The target is VP5: MKNIYAIRDLKTNYGNPVCDINDDAAKRGFMMAVEYGQNELSKMPQDFELVKIGTFDEDTGEIVPCVMEIIITGFECLRLISREENSNAEK

The starting antibody Fv, numbered sequentially along its heavy (H:) and light (L:) chains: VH: QVQLVQSGSELKKPGASVKVSCKASGYTFTKFDIHWVRQAPGQGLEWMGWIDTDTDTPTYADDFKGRFVFSLDTSVSTAYLQISSLKAEDTAVYYCARSRKGSFGLSYWGQGTLVTVSS VL: DIVMTQSPLSLPVTPGEPASISCKSSQSVYSKFSKKNYLAWYLQKPGQSPQLLIYWASNRASGVPDRFSGSGSGTDFTLKISRVEAEDVGVYYCKQDRSLSAFGQGTKLEIK

Computed backbone of the complex, before any changes:
Amino acid sequence: MKNIYAIRDLKTNYGNPVCDINDDAAKRGFMMAVEYGQNELSKMPQDFELVKIGTFDEDTGEIVPCVMEIIITGFECLRLISREENSNAEK
Amino acid sequence: QVQLVQSGSELKKPGASVKVSCKASGYTFTKFDIHWVRQAPGQGLEWMGWIDTDTDTPTYADDFKGRFVFSLDTSVSTAYLQISSLKAEDTAVYYCARSRKGSFGLSYWGQGTLVTVSS
Amino acid sequence: DIVMTQSPLSLPVTPGEPASISCKSSQSVYSKFSKKNYLAWYLQKPGQSPQLLIYWASNRASGVPDRFSGSGSGTDFTLKISRVEAEDVGVYYCKQDRSLSAFGQGTKLEIK
Repeated sequence: MKNIYAIRDLKTNYGNPVCDINDDAAKRGFMMAVEYGQNELSKMPQDFELVKIGTFDEDTGEIVPCVMEIIITGFECLRLISREENSNAEK
Repeated sequence: QVQLVQSGSELKKPGASVKVSCKASGYTFTKFDIHWVRQAPGQGLEWMGWIDTDTDTPTYADDFKGRFVFSLDTSVSTAYLQISSLKAEDTAVYYCARSRKGSFGLSYWGQGTLVTVSS
Repeated sequence: DIVMTQSPLSLPVTPGEPASISCKSSQSVYSKFSKKNYLAWYLQKPGQSPQLLIYWASNRASGVPDRFSGSGSGTDFTLKISRVEAEDVGVYYCKQDRSLSAFGQGTKLEIK
């Protein structure tokens, strides 16, 4: 059983859905994409958010939608990303 | 300069409790997370879990759910590991280490705290 | 849970010779969001705390000599030392950071 996530562009629509192990793994991936990506998400993270939209059963192929849940916003990622010079050794 | 300084070694009897401290300096404590890593004598490293220093929210690896509690005192930039109902197999060196939020790369480590549990 | 398996567990090497350590994960450590493999390598020298060598499978941490290199993706990863020096002795660990975190068992590198 995996969760289904999407990156929601607050000014347009949802990106392609992606399965991930759990909320923490998806959140970690999203935060790293915000910090180190080379696209609109990294350049304008305030316009995006990570949402959970359902589950996927790997054994049966069944998709079950859920009430959309915001996992983390791009704005919150900006607040959490450290700007201290000594943090570069922990990338 | 980032530093993590841990409390001194502990000698305990089975059934007792211990609280290891990890005092951070040289950075804004709540902007980075703290992880705990165990190393039993002659054994490898075991990741025990981490604590989000902004939200004071611990997360434990499965083998460390129960008797192990992570906590913080942000007023003195200090993380704590508490182990209750100590067993002989808890004898180990316990390390704290720092990561960025959202990343689990551990570039800064404490010196380790030896906890010895003997009857 | 993602289980990390290292090989070999003991690695005797003649100084100046290359060394290679394998790390395999039970599941992919690749994130489709960040497009990174969440695989790191650590060295614990005798009597010392661990130190980060490689992050994201192939990036050297600050201050790590260029004789250390990491490669691989998904589930199969390799740490290489092009010319082993005496200061390289210790135990090498891979660590996945994709789902919670977990270390491999370690590889003890020794000078023979």

All structures and binding outcomes here are computational estimates, and none has been measured.

The first variant mutates H:Thr28 to Arg, replacing a residue that hydrogen-bonds to the target's Glu84. This is predicted to be a neutral change, and the parent sequence stays. Arginine forms salt bridges with VP5 Glu84 and Glu85, perhaps too exposed to water to outdo the bonds they replace.

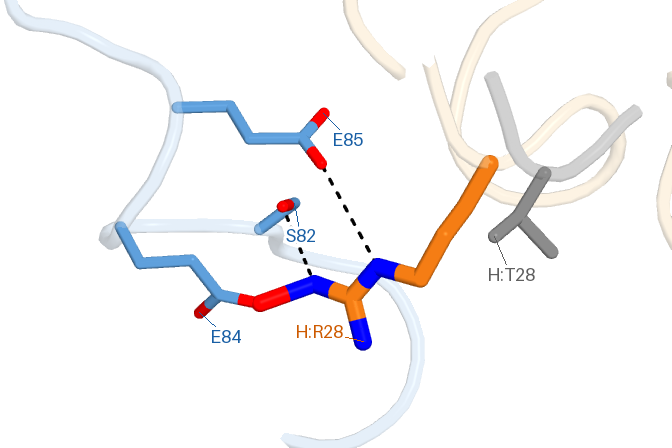
H:Thr28 to Arg beside VP5 Ser82, Glu84 and Glu85, with the old side chain gray, the new one orange and the target blue. Dashes in these pictures mark polar contacts in a single prediction; a bond that most other predictions lack is treated as absent in the text.

Next come H:Asp54 to Ser and L:Trp56 to Arg. The aspartate forms a salt bridge with VP5 Arg79, and the tryptophan rests against Met32 and Tyr36. The pair is expected to impair binding and is dropped. Serine only grazes Leu80, while arginine keeps Met32 and bonds to the Lys91 backbone. Losing either the salt bridge or the aromatic packing could be responsible.

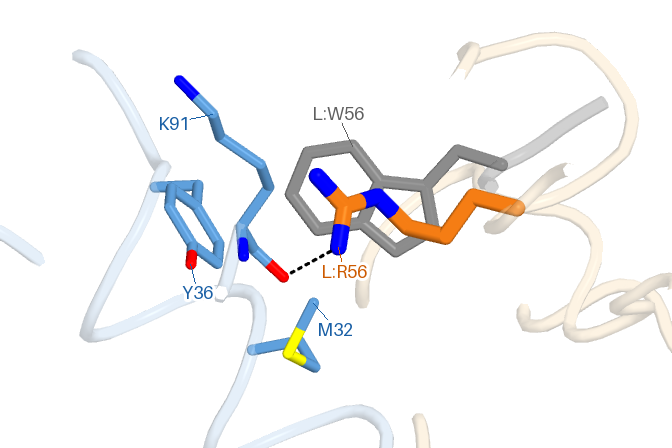
L:Trp56 to Arg with VP5 Met32, Tyr36 and Lys91.

H:Ser99 to Ala accompanies H:Arg100 to Tyr. The serine has no consistent contact, whereas the arginine pairs with VP5 Glu35, hydrogen-bonds to Ser87 and the Ser82 backbone, and lies against Glu90. For this variant, predicted binding is far lower, and it is discarded. No reliable pose emerges, plausibly because tyrosine cannot reproduce arginine's charged network.

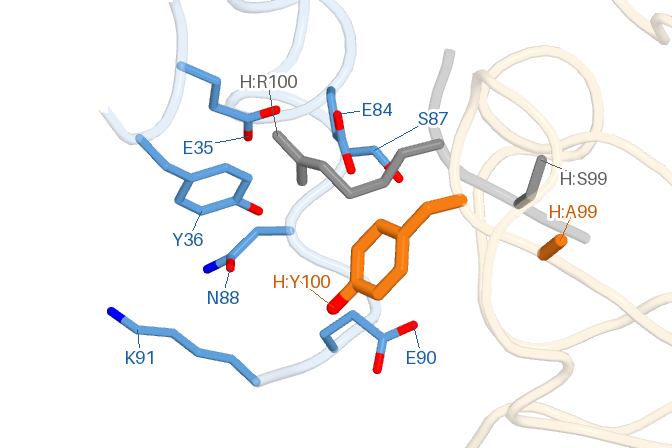
H:Arg100 to Tyr and H:Ser99 to Ala near VP5 Glu35, Tyr36, Ser87 and Glu90.

H:Phe32 to Leu and L:Phe33 to Pro change two aromatics. The first touches VP5 Ser82 and Ser87, and the second nestles among Ile7, Val18, Ala26, Gly29 and Leu50. Once both are introduced, the modelled interaction weakens sharply, so neither is kept. The complex cannot be placed with confidence. Proline would likely leave that hydrophobic pocket underfilled, though the leucine may also contribute.

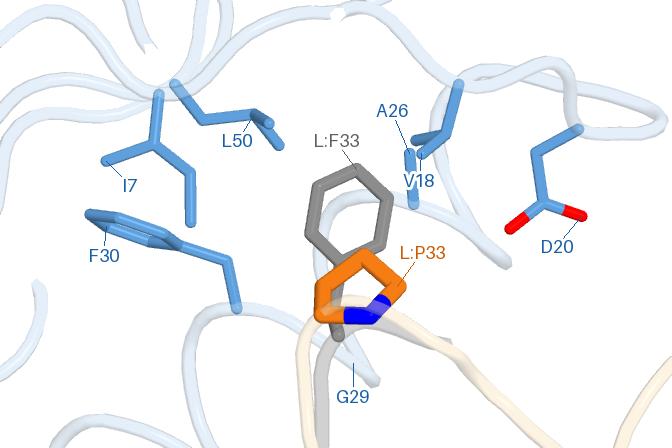
L:Phe33 to Pro among VP5 Ile7, Val18, Ala26, Gly29 and Leu50.

H:Ser107 to Ala alters a residue with no regular target contact. According to the model, it likely enhances binding, and this becomes the parent sequence. Alanine packs against VP5 Ala89 and Glu90, suggesting that a nonpolar surface suits the target's C-terminal tail better than a hydroxyl does.

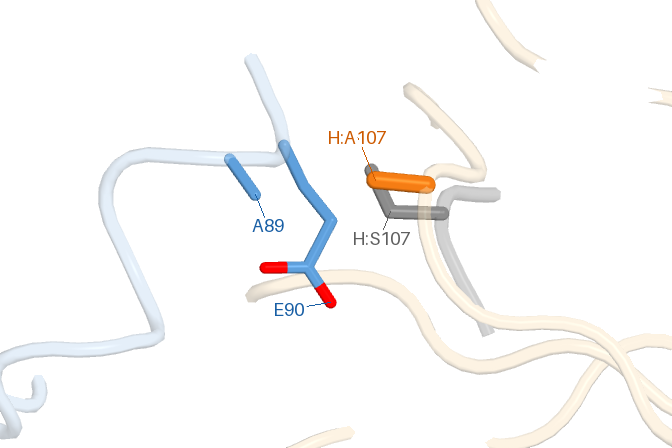
H:Ser107 to Ala with VP5 Ala89 and Glu90.

H:Gly105 to Ser is paired with L:Tyr38 to Lys. The glycine brushes VP5 Glu90 and Lys91, and the tyrosine packs against Arg28 and Met32. This variant is a better predicted binder than the parent sequence and replaces it. Serine hardly touches Glu90, and lysine keeps Met32 but brings positive charge near Arg28. Elsewhere, L:Lys36 reaches Met32 and L:Arg98 gains a backbone hydrogen bond to Arg28. These indirect gains may matter, as the mutated residues' own contacts explain little.

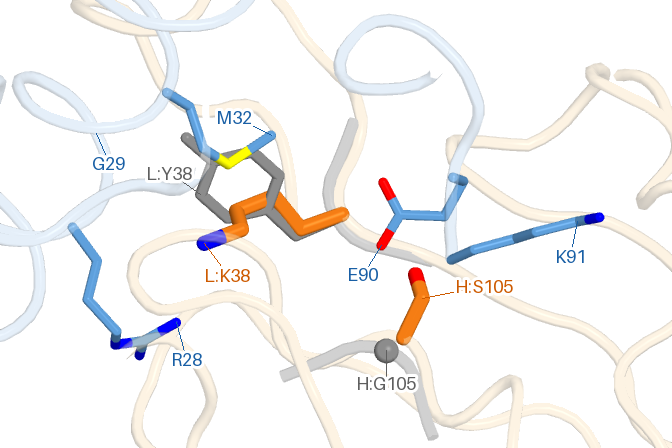
L:Tyr38 to Lys and H:Gly105 to Ser with VP5 Arg28, Met32, Glu90 and Lys91.

H:Lys31 to Asp comes with H:Arg100 to Ala. The lysine bonds to the backbone of VP5 Arg79 and touches Ser82, while the arginine now holds Glu35, Tyr36 and the Ser82 backbone. The result is predicted to be a much worse binder and is set aside. Its pose is unresolved, and the loss of polar anchors at both positions is a likely cause.

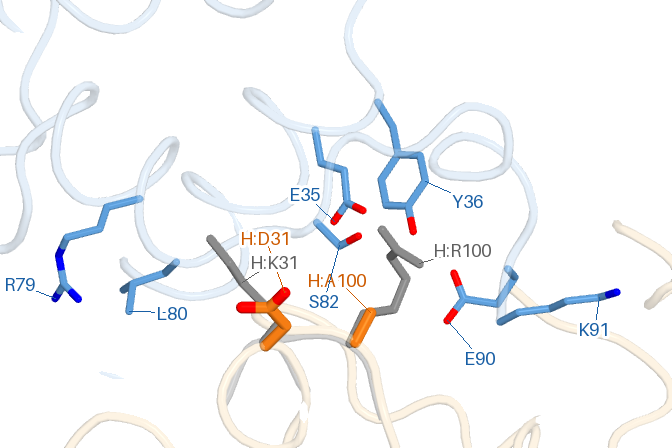
H:Arg100 to Ala and H:Lys31 to Asp, overlaid on the parent's pose, with VP5 Glu35, Tyr36, Arg79 and Ser82.

The next mutations are H:Lys101 to Asp and L:Leu100 to Ile. The lysine lies along VP5 Met31 and Leu80, and the leucine skims Asp24 and Arg28. Together they severely impair modelled binding and are rejected. No dependable pose is found. A short, acidic aspartate seems a poor substitute for lysine's long aliphatic stem, but the mutations are not tested separately.

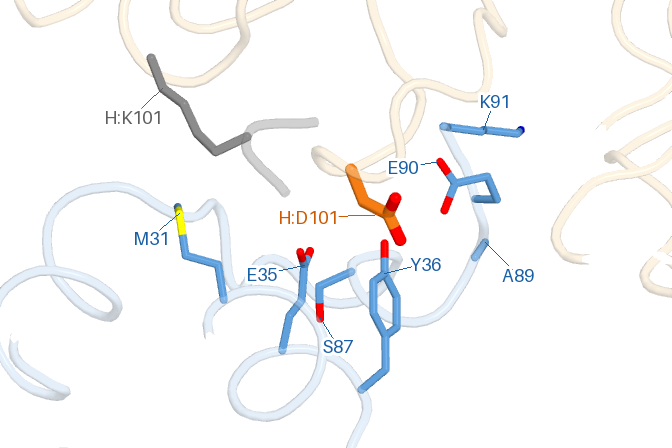
H:Lys101 to Asp, overlaid on the parent's pose, with VP5 Met31, Glu35 and Tyr36.

H:Arg100 to Lys, made alone, retains the positive charge at the residue linking VP5 Glu35, Tyr36 and Ser82. For this mutation, computed binding is far lower, and arginine stays. The pose shifts, leaving lysine against Ala89, Glu90 and Lys91 without the salt bridge or hydrogen bonds. Charge alone appears insufficient: the site seems to need the guanidinium group's reach and multiple donors, consistent with the tyrosine and alanine variants.

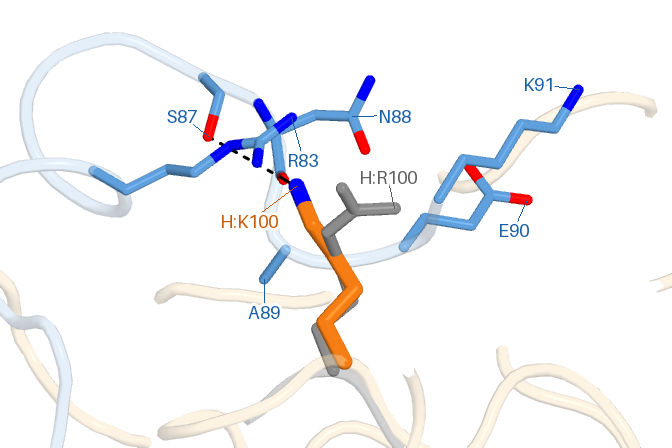
H:Arg100 to Lys, with the parent overlaid on the variant's pose, near VP5 Ala89, Glu90 and Lys91.

H:Gly102 to Ser and H:Phe104 to Ser replace a glycine lightly touching VP5 Arg28, Met31 and Met32 and a ring lying against Arg28. Once they are introduced, the predicted interaction weakens, and the parent sequence stands. H:Ser102 packs against both methionines and bonds to Glu35, and H:Ser104 bonds to Arg28, but L:Asp97 loses its backbone bond to Arg28. The new bonds may not repay that loss, the missing ring or glycine's flexibility.

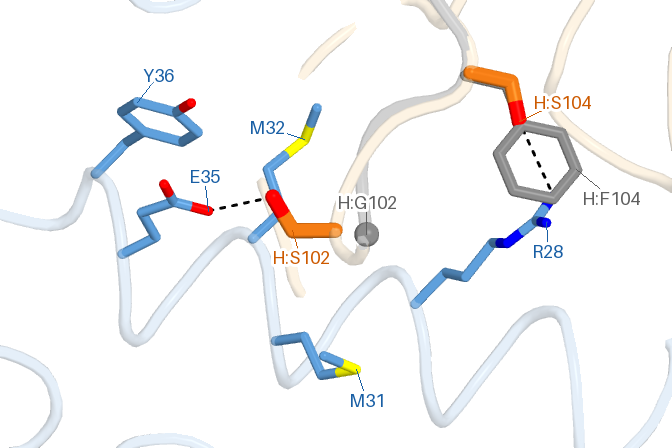
H:Gly102 to Ser and H:Phe104 to Ser with VP5 Arg28, Met31, Met32 and Glu35.

H:Lys101 to Trp and H:Gly102 to Asp revisit the loop residues beside VP5 Met31, Met32 and Leu80. The model suggests that they greatly diminish binding, and neither is retained. The pose is again uncertain. Tryptophan may crowd the site, and aspartate could be repelled by Glu35.

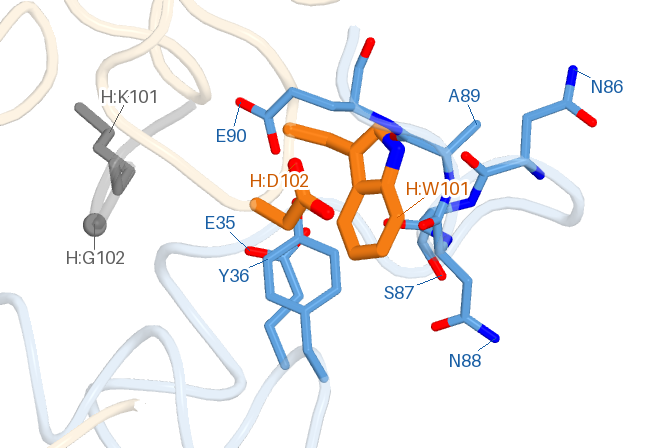
H:Lys101 to Trp and H:Gly102 to Asp, overlaid on the parent's pose, with VP5 Glu35, Tyr36 and Ser87.

L:Lys32 to Pro joins L:Leu100 to Phe. Both old residues make only glancing contact, the lysine with VP5 Cys19 and the leucine with Asp24 and Arg28. The variant is expected to bind better than the parent sequence and takes its place. Proline packs against Val18, while phenylalanine covers Asp24 and makes a backbone hydrogen bond to Arg28. Closer packing at either site could explain the gain.

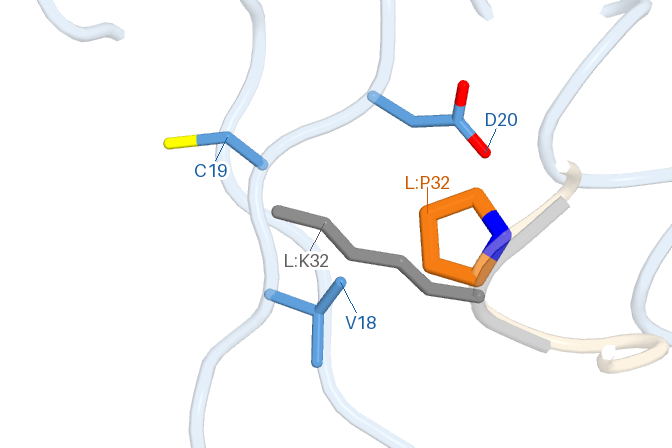
L:Lys32 to Pro with VP5 Val18, Cys19 and Asp20.

H:Lys31 to Asp returns, now with L:Pro32 to Ser. The lysine bonds to the VP5 Arg79 backbone, and the proline sits on Val18. This is computed to be a worse binder and is not adopted. Aspartate still touches Ser82 but cannot donate the hydrogen bond, and serine scarcely reaches Val18. Either loss may account for the decline.

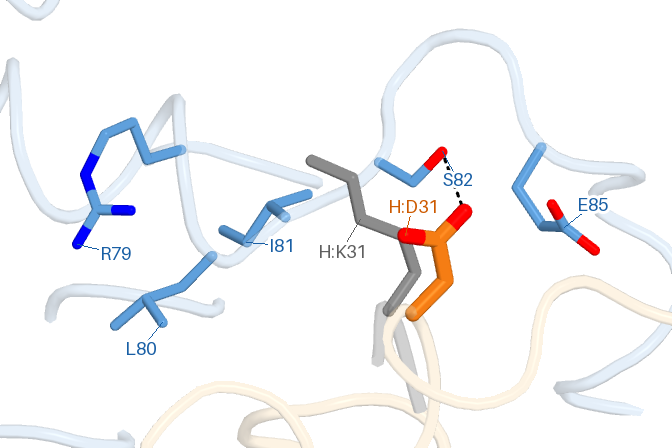
H:Lys31 to Asp with VP5 Arg79, Leu80 and Ser82.

H:Ala107 to Tyr is combined with L:Lys38 to Met. The alanine contacts VP5 Glu90 and Lys91, and the lysine touches Met32 close to Arg28. The combination is predicted to improve binding and becomes the parent sequence. Tyrosine offers the same tail residues a broader surface, methionine keeps Met32 without the charge repulsion, and L:Pro32 gains contact with Asp20. Both mutations plausibly help, though their shares are unknown.

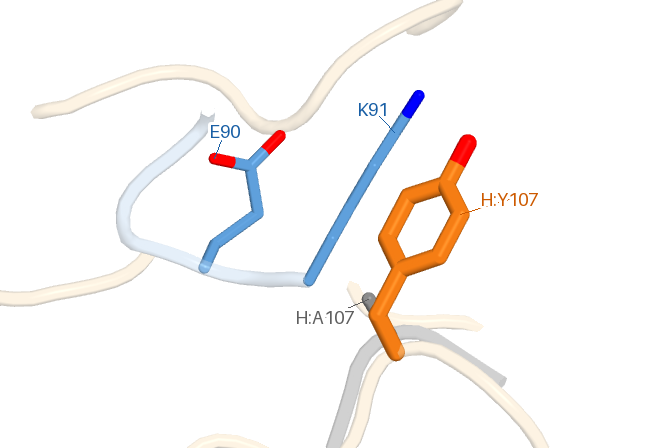
H:Ala107 to Tyr with VP5 Glu90 and Lys91.

L:Ser34 to Ala and L:Ser99 to Thr change one serine lying against VP5 Gly29 and Met32 and another grazing Ile21, Asn22 and Arg28. For this pair, predicted binding is about steady, so the parent sequence remains. Alanine preserves the same contacts and threonine packs against Ile21, while L:Lys36 leaves Met32. These small changes may cancel out.

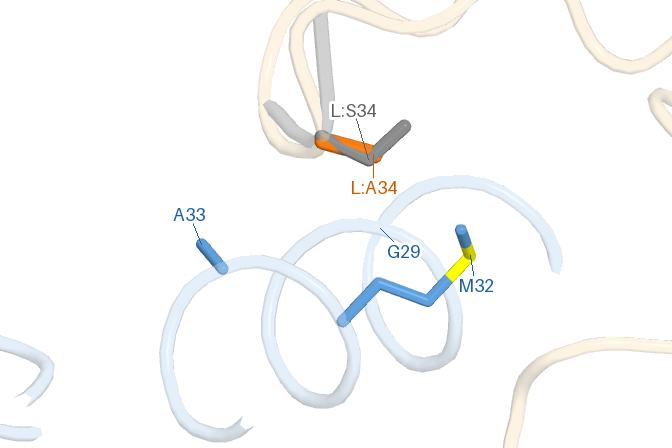
L:Ser34 to Ala with VP5 Gly29, Met32 and Ala33.

The best design carries H:Gly105 to Ser, H:Ser107 to Tyr, L:Lys32 to Pro, L:Tyr38 to Met and L:Leu100 to Phe. It has a confidently modelled interface and is predicted to bind far better than the starting antibody: VH: QVQLVQSGSELKKPGASVKVSCKASGYTFTKFDIHWVRQAPGQGLEWMGWIDTDTDTPTYADDFKGRFVFSLDTSVSTAYLQISSLKAEDTAVYYCARSRKGSFSLYYWGQGTLVTVSS VL: DIVMTQSPLSLPVTPGEPASISCKSSQSVYSPFSKKNMLAWYLQKPGQSPQLLIYWASNRASGVPDRFSGSGSGTDFTLKISRVEAEDVGVYYCKQDRSFSAFGQGTKLEIK

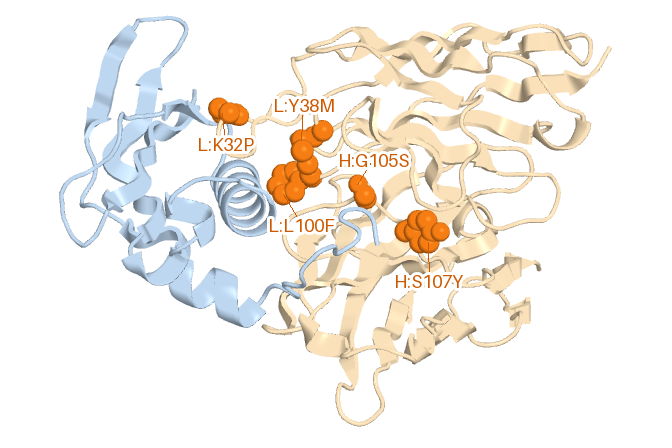
The final complex, with VP5 pale blue, the antibody pale orange and the side chains that differ from the start as orange spheres.

Against VP5, the predictions most clearly favor arginine at H:100, engaging the target's Glu35, Tyr36 and Ser82 backbone. Even lysine is a poor replacement. With less certainty, since these positions change only in pairs, they favor L:Phe33 in the hydrophobic pocket around Ile7, Val18 and Leu50, aromatics at L:56 and H:104 against Met32 and Arg28, and H:Asp54 opposite Arg79. They also favor lysines at H:31 and H:101, reaching the Arg79 backbone and the Met31 and Leu80 patch, with glycine kept at H:102.

Around this core, the predictions favor nonpolar or aromatic packing: H:107 against the target's tail, L:32 on Val18, L:100 on Asp24 and an uncharged L:38 on Met32. They give little reason to add salt bridges at H:28, and they argue against acidic residues at H:31, H:101 or H:102 and against trading interface aromatics for polar side chains.